# Editing a nanobody against a Halomonas Panacea domain protein

The surface covered by this nanobody was mostly helical: a patch of leucines, valines and a phenylalanine, bordered by glutamates and the end of the modelled chain. It belonged to an antitoxin SocA-like Panacea domain-containing protein from Halomonas. All structures and binding effects described here were predicted by a model, and none is an experimental result.

Target sequence: MANVLNIANYLLAKAAASEGERAKLSNLKLQKLLYYVQGFHAVLLKRPAFDDRIEAWMHGPVIPTVYHHYKDHGNAQIPAIMPLEEVEIDEETAELVDEVFNVYAQHSAWHLRNLTHEEDPWINRFDANSGSSEIKLEDLEAFFPSLLE

Starting nanobody: QVQLQESGGGTVQPGGSLKLSCSAAPEITSSISAMGWFRQAPGQEREFVAGIFRIGGSTYYADSVKGRFTISRDNAMNAVYLQMNSVKAEDTAVYYCAAQNLITRISKPGAYNYWGQGTQVTVSS

Modelled complex:
Amino acid sequence: MANVLNIANYLLAKAAASEGERAKLSNLKLQKLLYYVQGFHAVLLKRPAFDDRIEAWMHGPVIPTVYHHYKDHGNAQIPAIMPLEEVEIDEETAELVDEVFNVYAQHSAWHLRNLTHEEDPWINRFDANSGSSEIKLEDLEAFFPSLLE
Amino acid sequence: QVQLQESGGGTVQPGGSLKLSCSAAPEITSSISAMGWFRQAPGQEREFVAGIFRIGGSTYYADSVKGRFTISRDNAMNAVYLQMNSVKAEDTAVYYCAAQNLITRISKPGAYNYWGQGTQVTVSS
């Protein structure tokens, strides 16, 4: 099981080697990519990628520990701090992250936010009164098979 | 240039077995995220038969073939196989191997980037 910040650093390194929309990783976009990493990892590799909780916020799923780690960047692009080959991540998880990046990093942060608003994990947990209910691993396991099919 | 090549098609009696193979050209194997088999009978739309993901090796089957057909692959996704057991007349079709670069929509033909030329399977007495 990888540390969630190692996965974040991996995504940032991939973005740094990319062009166009794939290169533009804000905190908001990073949160969405991490959400998709966890969901696909759970259903393809049968275990979570990270232990950190995911919460349903107004603008989609968020991993609060990661959100606060990068909050000083505001809505700006987050720079990579190390090259891809130096990130500590197991090969199986890295391969999964590469596939998620391939599918989703082409979209803007706002586009990804809108996608998550149409998906059961966010729909079922977001409460405008509370605003921060946990999206549990079983919510992801129930929904993500539909994206595979 | 041929990037996917099917083999193993032919005539088989009802209740019999047949194994299809599909080989991927080396230049595409590193980019393949999933492979699948589709089939098309005359006058019918191309339909999903079976698929397998590279990551985790999860398999998916059309309801019409579950329990009778088995998809498998080699570790490097150089090849994918379809073991067809207990075949029925309804299984008569051209079978196509396909590959995609995505981890989504394994049963959807529109998700696939590469297609073989097809191999005929005929189930007849």

Residues are numbered sequentially along each chain, without an antibody scheme. Of the binder's loops, CDR1 reached target Glu99, CDR2 covered leucines and glutamates, and CDR3 paired its backbone with the target's last residues. Each mutant was compared with the reference, the best design up to that point.

## Ser33 to Gly

Binder Ser33, in CDR1, formed a hydrogen bond with target Glu99. With glycine there, predicted binding was greatly reduced, and the nanobody could not be placed reliably. Glycine lacks a hydroxyl and loosens the backbone, and either change may have mattered.

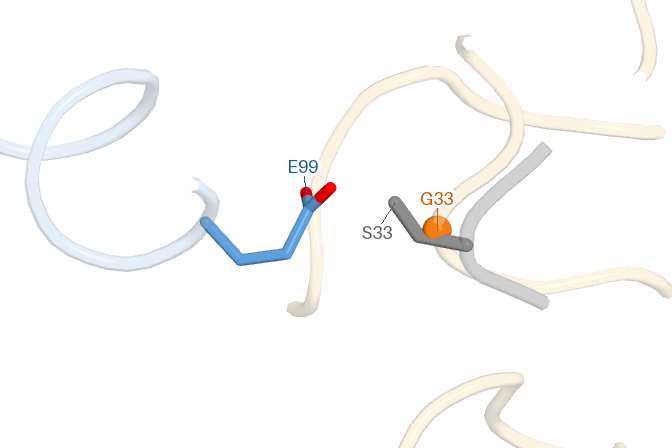
Ser33 to Gly beside target Glu99, with the old residue in gray, the new in orange and the target's in blue. Only one of the repeated predictions is pictured each time, with dashes for its possible hydrogen bonds; some don't hold up in repeat predictions, and the text doesn't count them.

## Ile106 to Leu

In CDR3, Ile106 shared a backbone hydrogen bond with target Leu148. Leucine left predicted binding essentially unchanged, and isoleucine stayed. The bond persisted, as would be expected of a main-chain contact when similar side chains are exchanged.

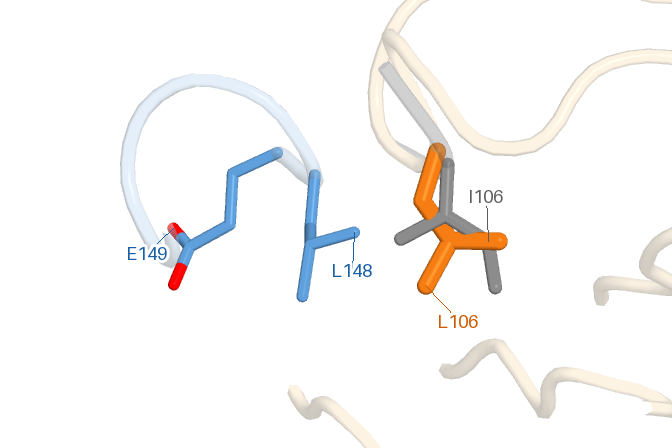
Ile106 to Leu, with target Leu148 and Glu149.

## Phe53 to Leu and Asn101 to Tyr

Phe53 in CDR2 rested against target Leu44 and Leu148, while Asn101 in CDR3 bonded through its backbone to target Asn102. Together the edits were predicted to weaken binding sharply. No dependable pose emerged. Leucine may have covered the patch poorly, or tyrosine may have crowded CDR3, but their effects could not be separated.

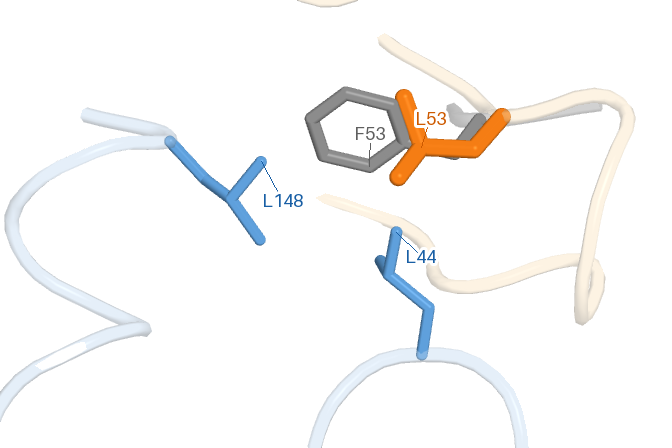
Phe53 to Leu, with target Leu44 and Leu148.

## Ile55 to Arg

Ile55 of CDR2 lay against target Leu45, Glu95, Leu96 and Glu99. Predicted binding was much reduced by arginine.

The new side chain formed salt bridges with both glutamates, but it lost the leucine contacts, and binder Arg54 lost its own bridges to the same pair. Arg55 apparently took over its neighbor's partners at the cost of hydrophobic packing. New contacts from binder Ser58 to target Lys46 and binder Ile103 to target Val100 did not compensate.

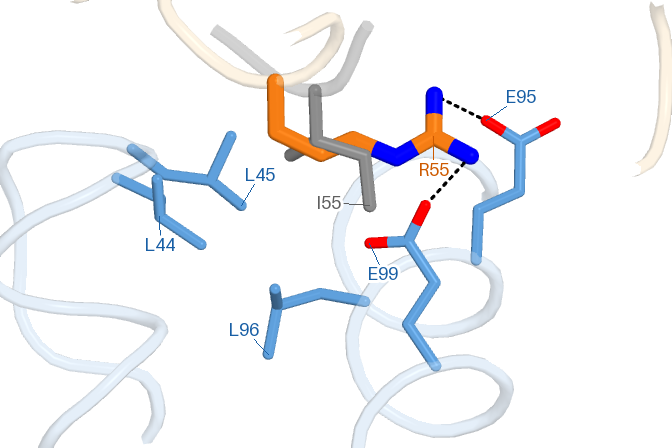
Ile55 to Arg among target Leu44, Leu45, Glu95, Leu96 and Glu99.

## Ile55 to Trp and Lys108 to Tyr

This mutant changed the same isoleucine along with CDR3 Lys108, which only grazed target Glu149. Predicted binding fell steeply, and the complex had no trustworthy arrangement. Tryptophan may have been too large for the space between the leucines and glutamates, although Tyr108 could also have contributed.

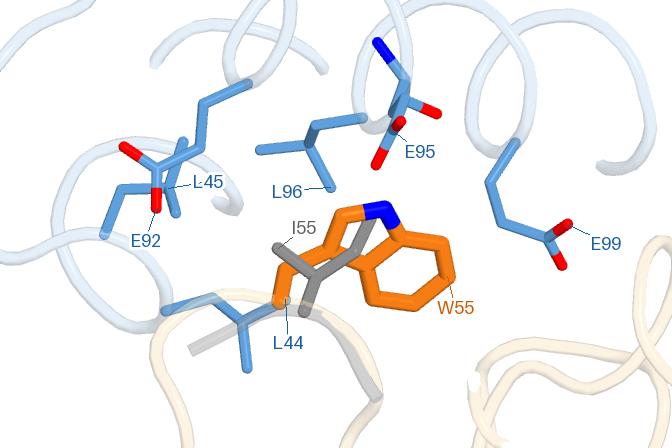
Ile55 to Trp, with target Leu44, Leu45, Glu92, Glu95, Leu96 and Glu99.

## Gly56 to Val and Leu102 to Phe

Gly56 in CDR2 brushed target Leu44 and Leu45, and Leu102 in CDR3 touched target Val103. Enlarging both was predicted to weaken binding greatly. The nanobody's position became uncertain, perhaps because one or both sites lacked room.

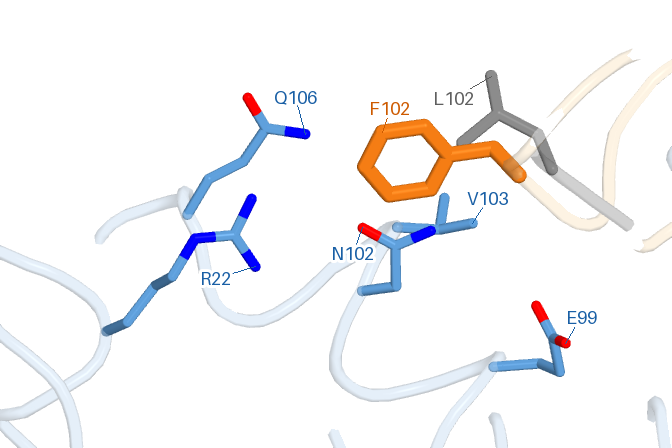
Leu102 to Phe laid onto the reference pose, with target Arg22, Glu99, Asn102, Val103 and Gln106.

## Phe53 to Tyr

This edit added a hydroxyl to the binder ring lying on target Leu44 and Leu148. Predicted binding was improved, and the mutant became the reference.

Tyr53 kept both leucine contacts and formed a hydrogen bond to the backbone of Leu148, probably gaining a polar anchor without sacrificing packing. Elsewhere, binder Ser58 bonded to target Lys46, and binder Leu102 met target Asn102. Binder Arg105 traded its backbone bond with target Leu147 for packing, while binder Asn101 lost its bond to target Asn102 and binder Thr104 left target Phe40.

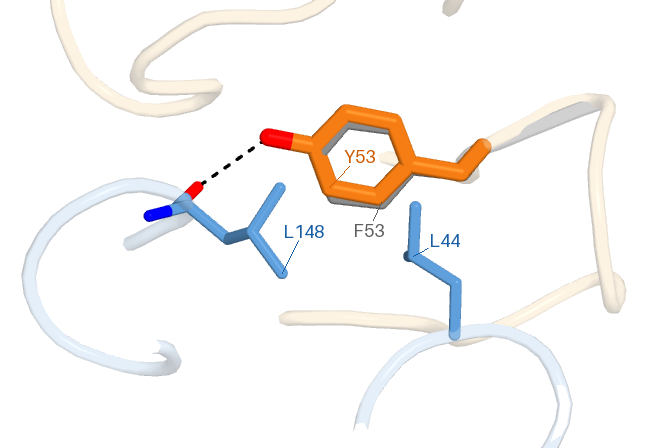
Phe53 to Tyr, with target Leu44 and Leu148.

## Ser107 to Gly

Ser107 in CDR3 held the backbone of target Glu149 through both its main chain and its hydroxyl. Glycine was predicted to weaken binding, so serine stayed. Gly107 made no lasting contact, and binder Ile106 also stopped packing against Glu149, suggesting that serine steadied this stretch of the loop.

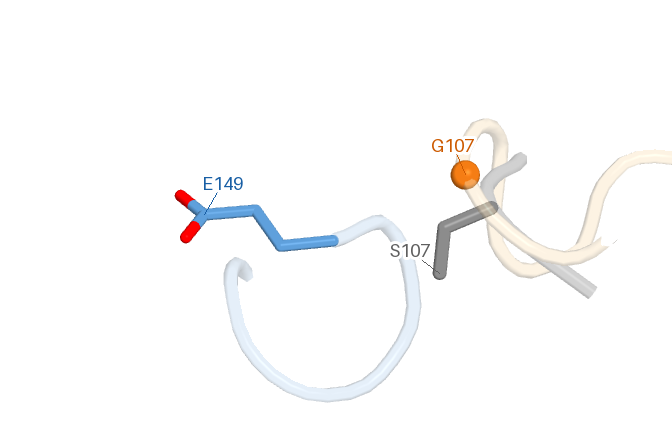
Ser107 to Gly beside target Glu149.

## Ser58 to Ala and Tyr60 to Arg

In CDR2, Ser58 bonded to target Lys46 and Tyr60 leaned on target Glu149. The double edit greatly reduced predicted binding and left no convincing pose. Arginine might in principle have paired with the glutamate, but losing the ring, the serine hydroxyl or both seemingly outweighed any attraction.

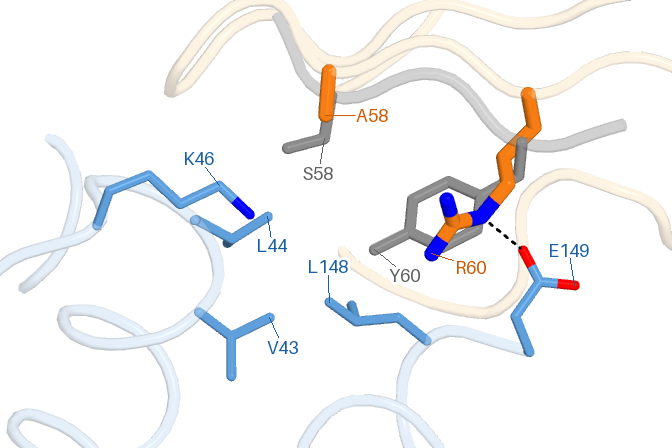
Ser58 to Ala and Tyr60 to Arg, with target Val43, Leu44, Lys46, Leu148 and Glu149.

## Ser58 to Val

Here binder Ser58, the partner of target Lys46, was changed alone. Valine was predicted to strengthen binding and joined Tyr53 in the reference.

Val58 gave up the hydrogen bond and settled against target Leu44, while binder Tyr60 regained contact with target Leu148. A bond to a surface lysine competes with water, so covering a leucine was plausibly worth more.

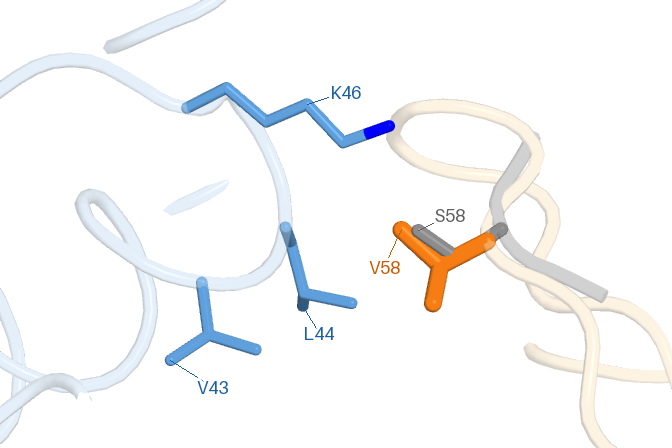
Ser58 to Val, with target Val43, Leu44 and Lys46.

## Gly56 to Pro and Tyr60 to His

Binder Gly56 sat at the edge of target Leu44 and Leu45, and binder Tyr60 now covered target Leu148 and Glu149. Predicted binding was far weaker with this pair, and no reliable complex was found. Proline may have distorted the CDR2 turn, or the smaller, more polar histidine may have suited Leu148 poorly.

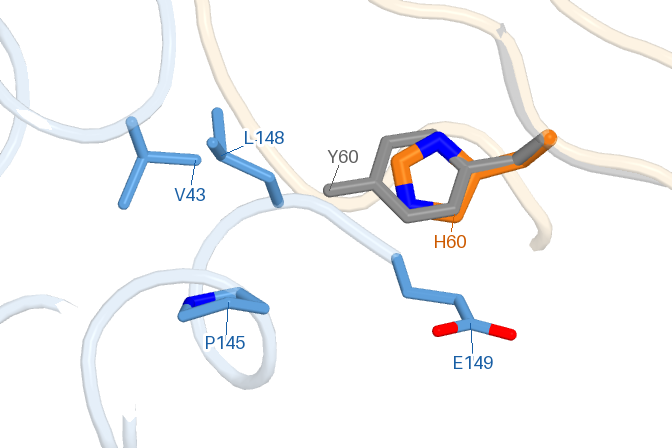
Tyr60 to His laid onto the reference pose, with target Val43, Pro145, Leu148 and Glu149.

## Gly56 to Ala and Tyr60 to Phe

At the same binder positions, these edits added a methyl near target Leu44 and Leu45 and removed the hydroxyl from the ring on target Leu148 and Glu149. Predicted binding was again greatly reduced, with the pose unresolved.

Every mutant that replaced Gly56 fared badly, hinting that the turn needed glycine's small size or backbone freedom. Each carried a second edit, however, so a role for the Tyr60 hydroxyl remained possible.

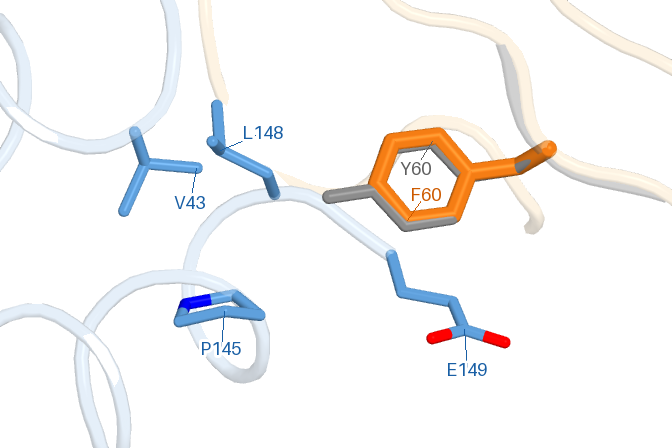
Tyr60 to Phe laid onto the reference pose, with target Val43, Pro145, Leu148 and Glu149.

## Thr104 to Ile and Ala111 to Asn

Within CDR3, Thr104 made only glancing contact with target Leu147 and Leu148, and Ala111 had no consistent partner on the target. Predicted binding was improved, and both edits were carried forward.

Ile104 reached target Val103, while binder Arg105 recovered its backbone bond with target Leu147 and packed against Leu148. Asn111 stayed off the target. Extra hydrophobic contact from isoleucine was the simplest explanation, but neither edit was tested alone.

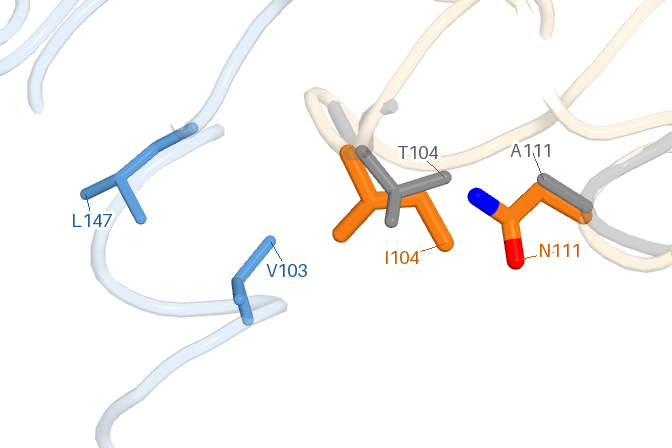
Thr104 to Ile and Ala111 to Asn, with target Val103 and Leu147.

## Val58 to Gln and Leu102 to Asp

Binder Val58 touched target Leu44, and binder Leu102 lay across target Asn102 and Val103. The two polar replacements reduced predicted binding and were not kept.

Gln58 only skimmed the surface, whereas Asp102 bonded to Asn102 and still touched Val103. Other CDR3 contacts shifted, with backbone bonds gained and some Arg105 packing lost. The new hydrogen bonds probably did not repay the loss of nonpolar surface at one or both positions.

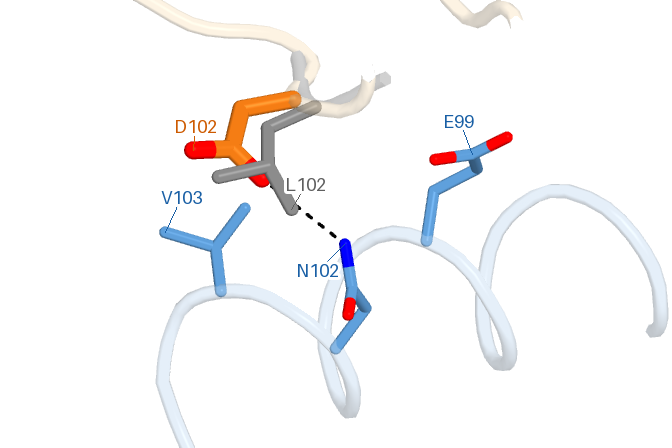
Leu102 to Asp, with target Glu99, Asn102 and Val103.

## Val58 to Tyr

The binder valine on target Leu44 was next replaced by an aromatic residue. Predicted binding was about unchanged, and valine remained. Tyr58 contacted target Val43, Leu44 and Glu149 and formed a hydrogen bond with the last, but binder Tyr60 lost target Leu148. The gains and the loss may have cancelled.

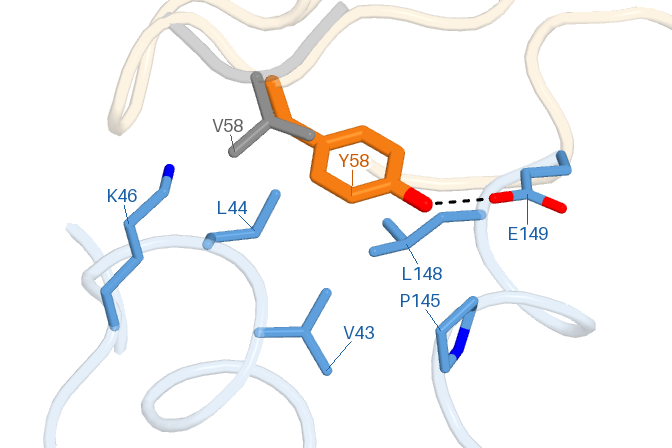
Val58 to Tyr, with target Val43, Leu44, Lys46, Pro145, Leu148 and Glu149.

## Tyr53 to Lys

Binder Tyr53 covered target Leu44 and Leu148 and bonded to the latter's backbone. Lysine was predicted to weaken binding severely, leaving no credible placement, and tyrosine was retained. A flexible, charged chain was probably a poor substitute for a ring against leucines.

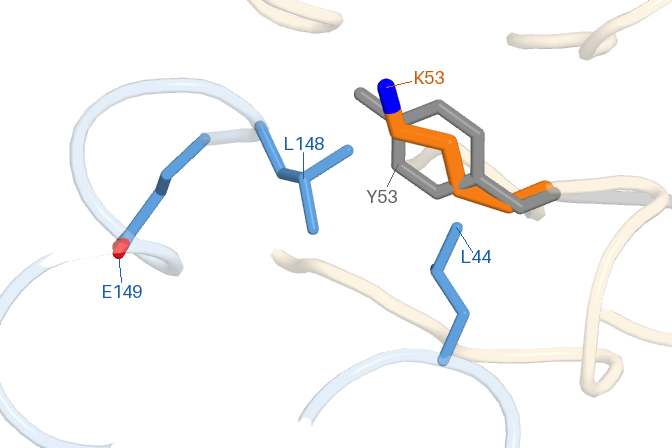
Tyr53 to Lys laid onto the reference pose, with target Leu44, Leu148 and Glu149.

## The resulting design and the target's preferences

The best design combined Phe53 to Tyr, Ser58 to Val, Thr104 to Ile and Ala111 to Asn. Its predicted binding was greatly improved over the start, and its interface was modelled with confidence.

Final nanobody: QVQLQESGGGTVQPGGSLKLSCSAAPEITSSISAMGWFRQAPGQEREFVAGIYRIGGVTYYADSVKGRFTISRDNAMNAVYLQMNSVKAEDTAVYYCAAQNLIIRISKPGNYNYWGQGTQVTVSS

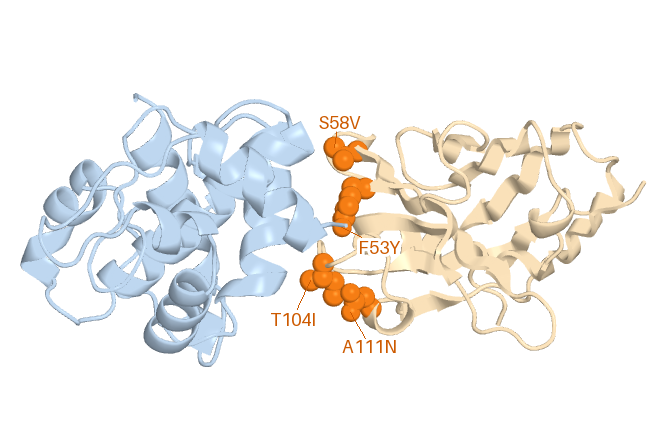
The final complex, with the target in pale blue, the binder in pale orange and the side chains that differ from the start as orange spheres.

The predictions favored nonpolar cover for target Leu44, Val103 and Leu148. On the binder, that meant tyrosine at 53, whose hydroxyl also reached the target backbone, and a residue at 58 able to pack against Leu44, with valine and tyrosine about equal. Tyr60 and the hydrophobic run of Leu102, Ile103 and Ile104 completed the cover, though their separate contributions were not isolated.

Around target Glu95 and Glu99, the favored design kept the binder's Ser33 hydroxyl, Arg54 charge and Ile55 packing. Along the target's chain end, it kept hydrogen bonds from binder residues 105 to 107, with isoleucine or leucine at 106 and serine at 107.

The predictions argued against glycine at 33 or 107, lysine at 53 and arginine at 55, and, less certainly, against replacing Gly56 or Tyr60. Despite the nearby glutamates, they did not favor trading hydrophobic contact for added positive charge.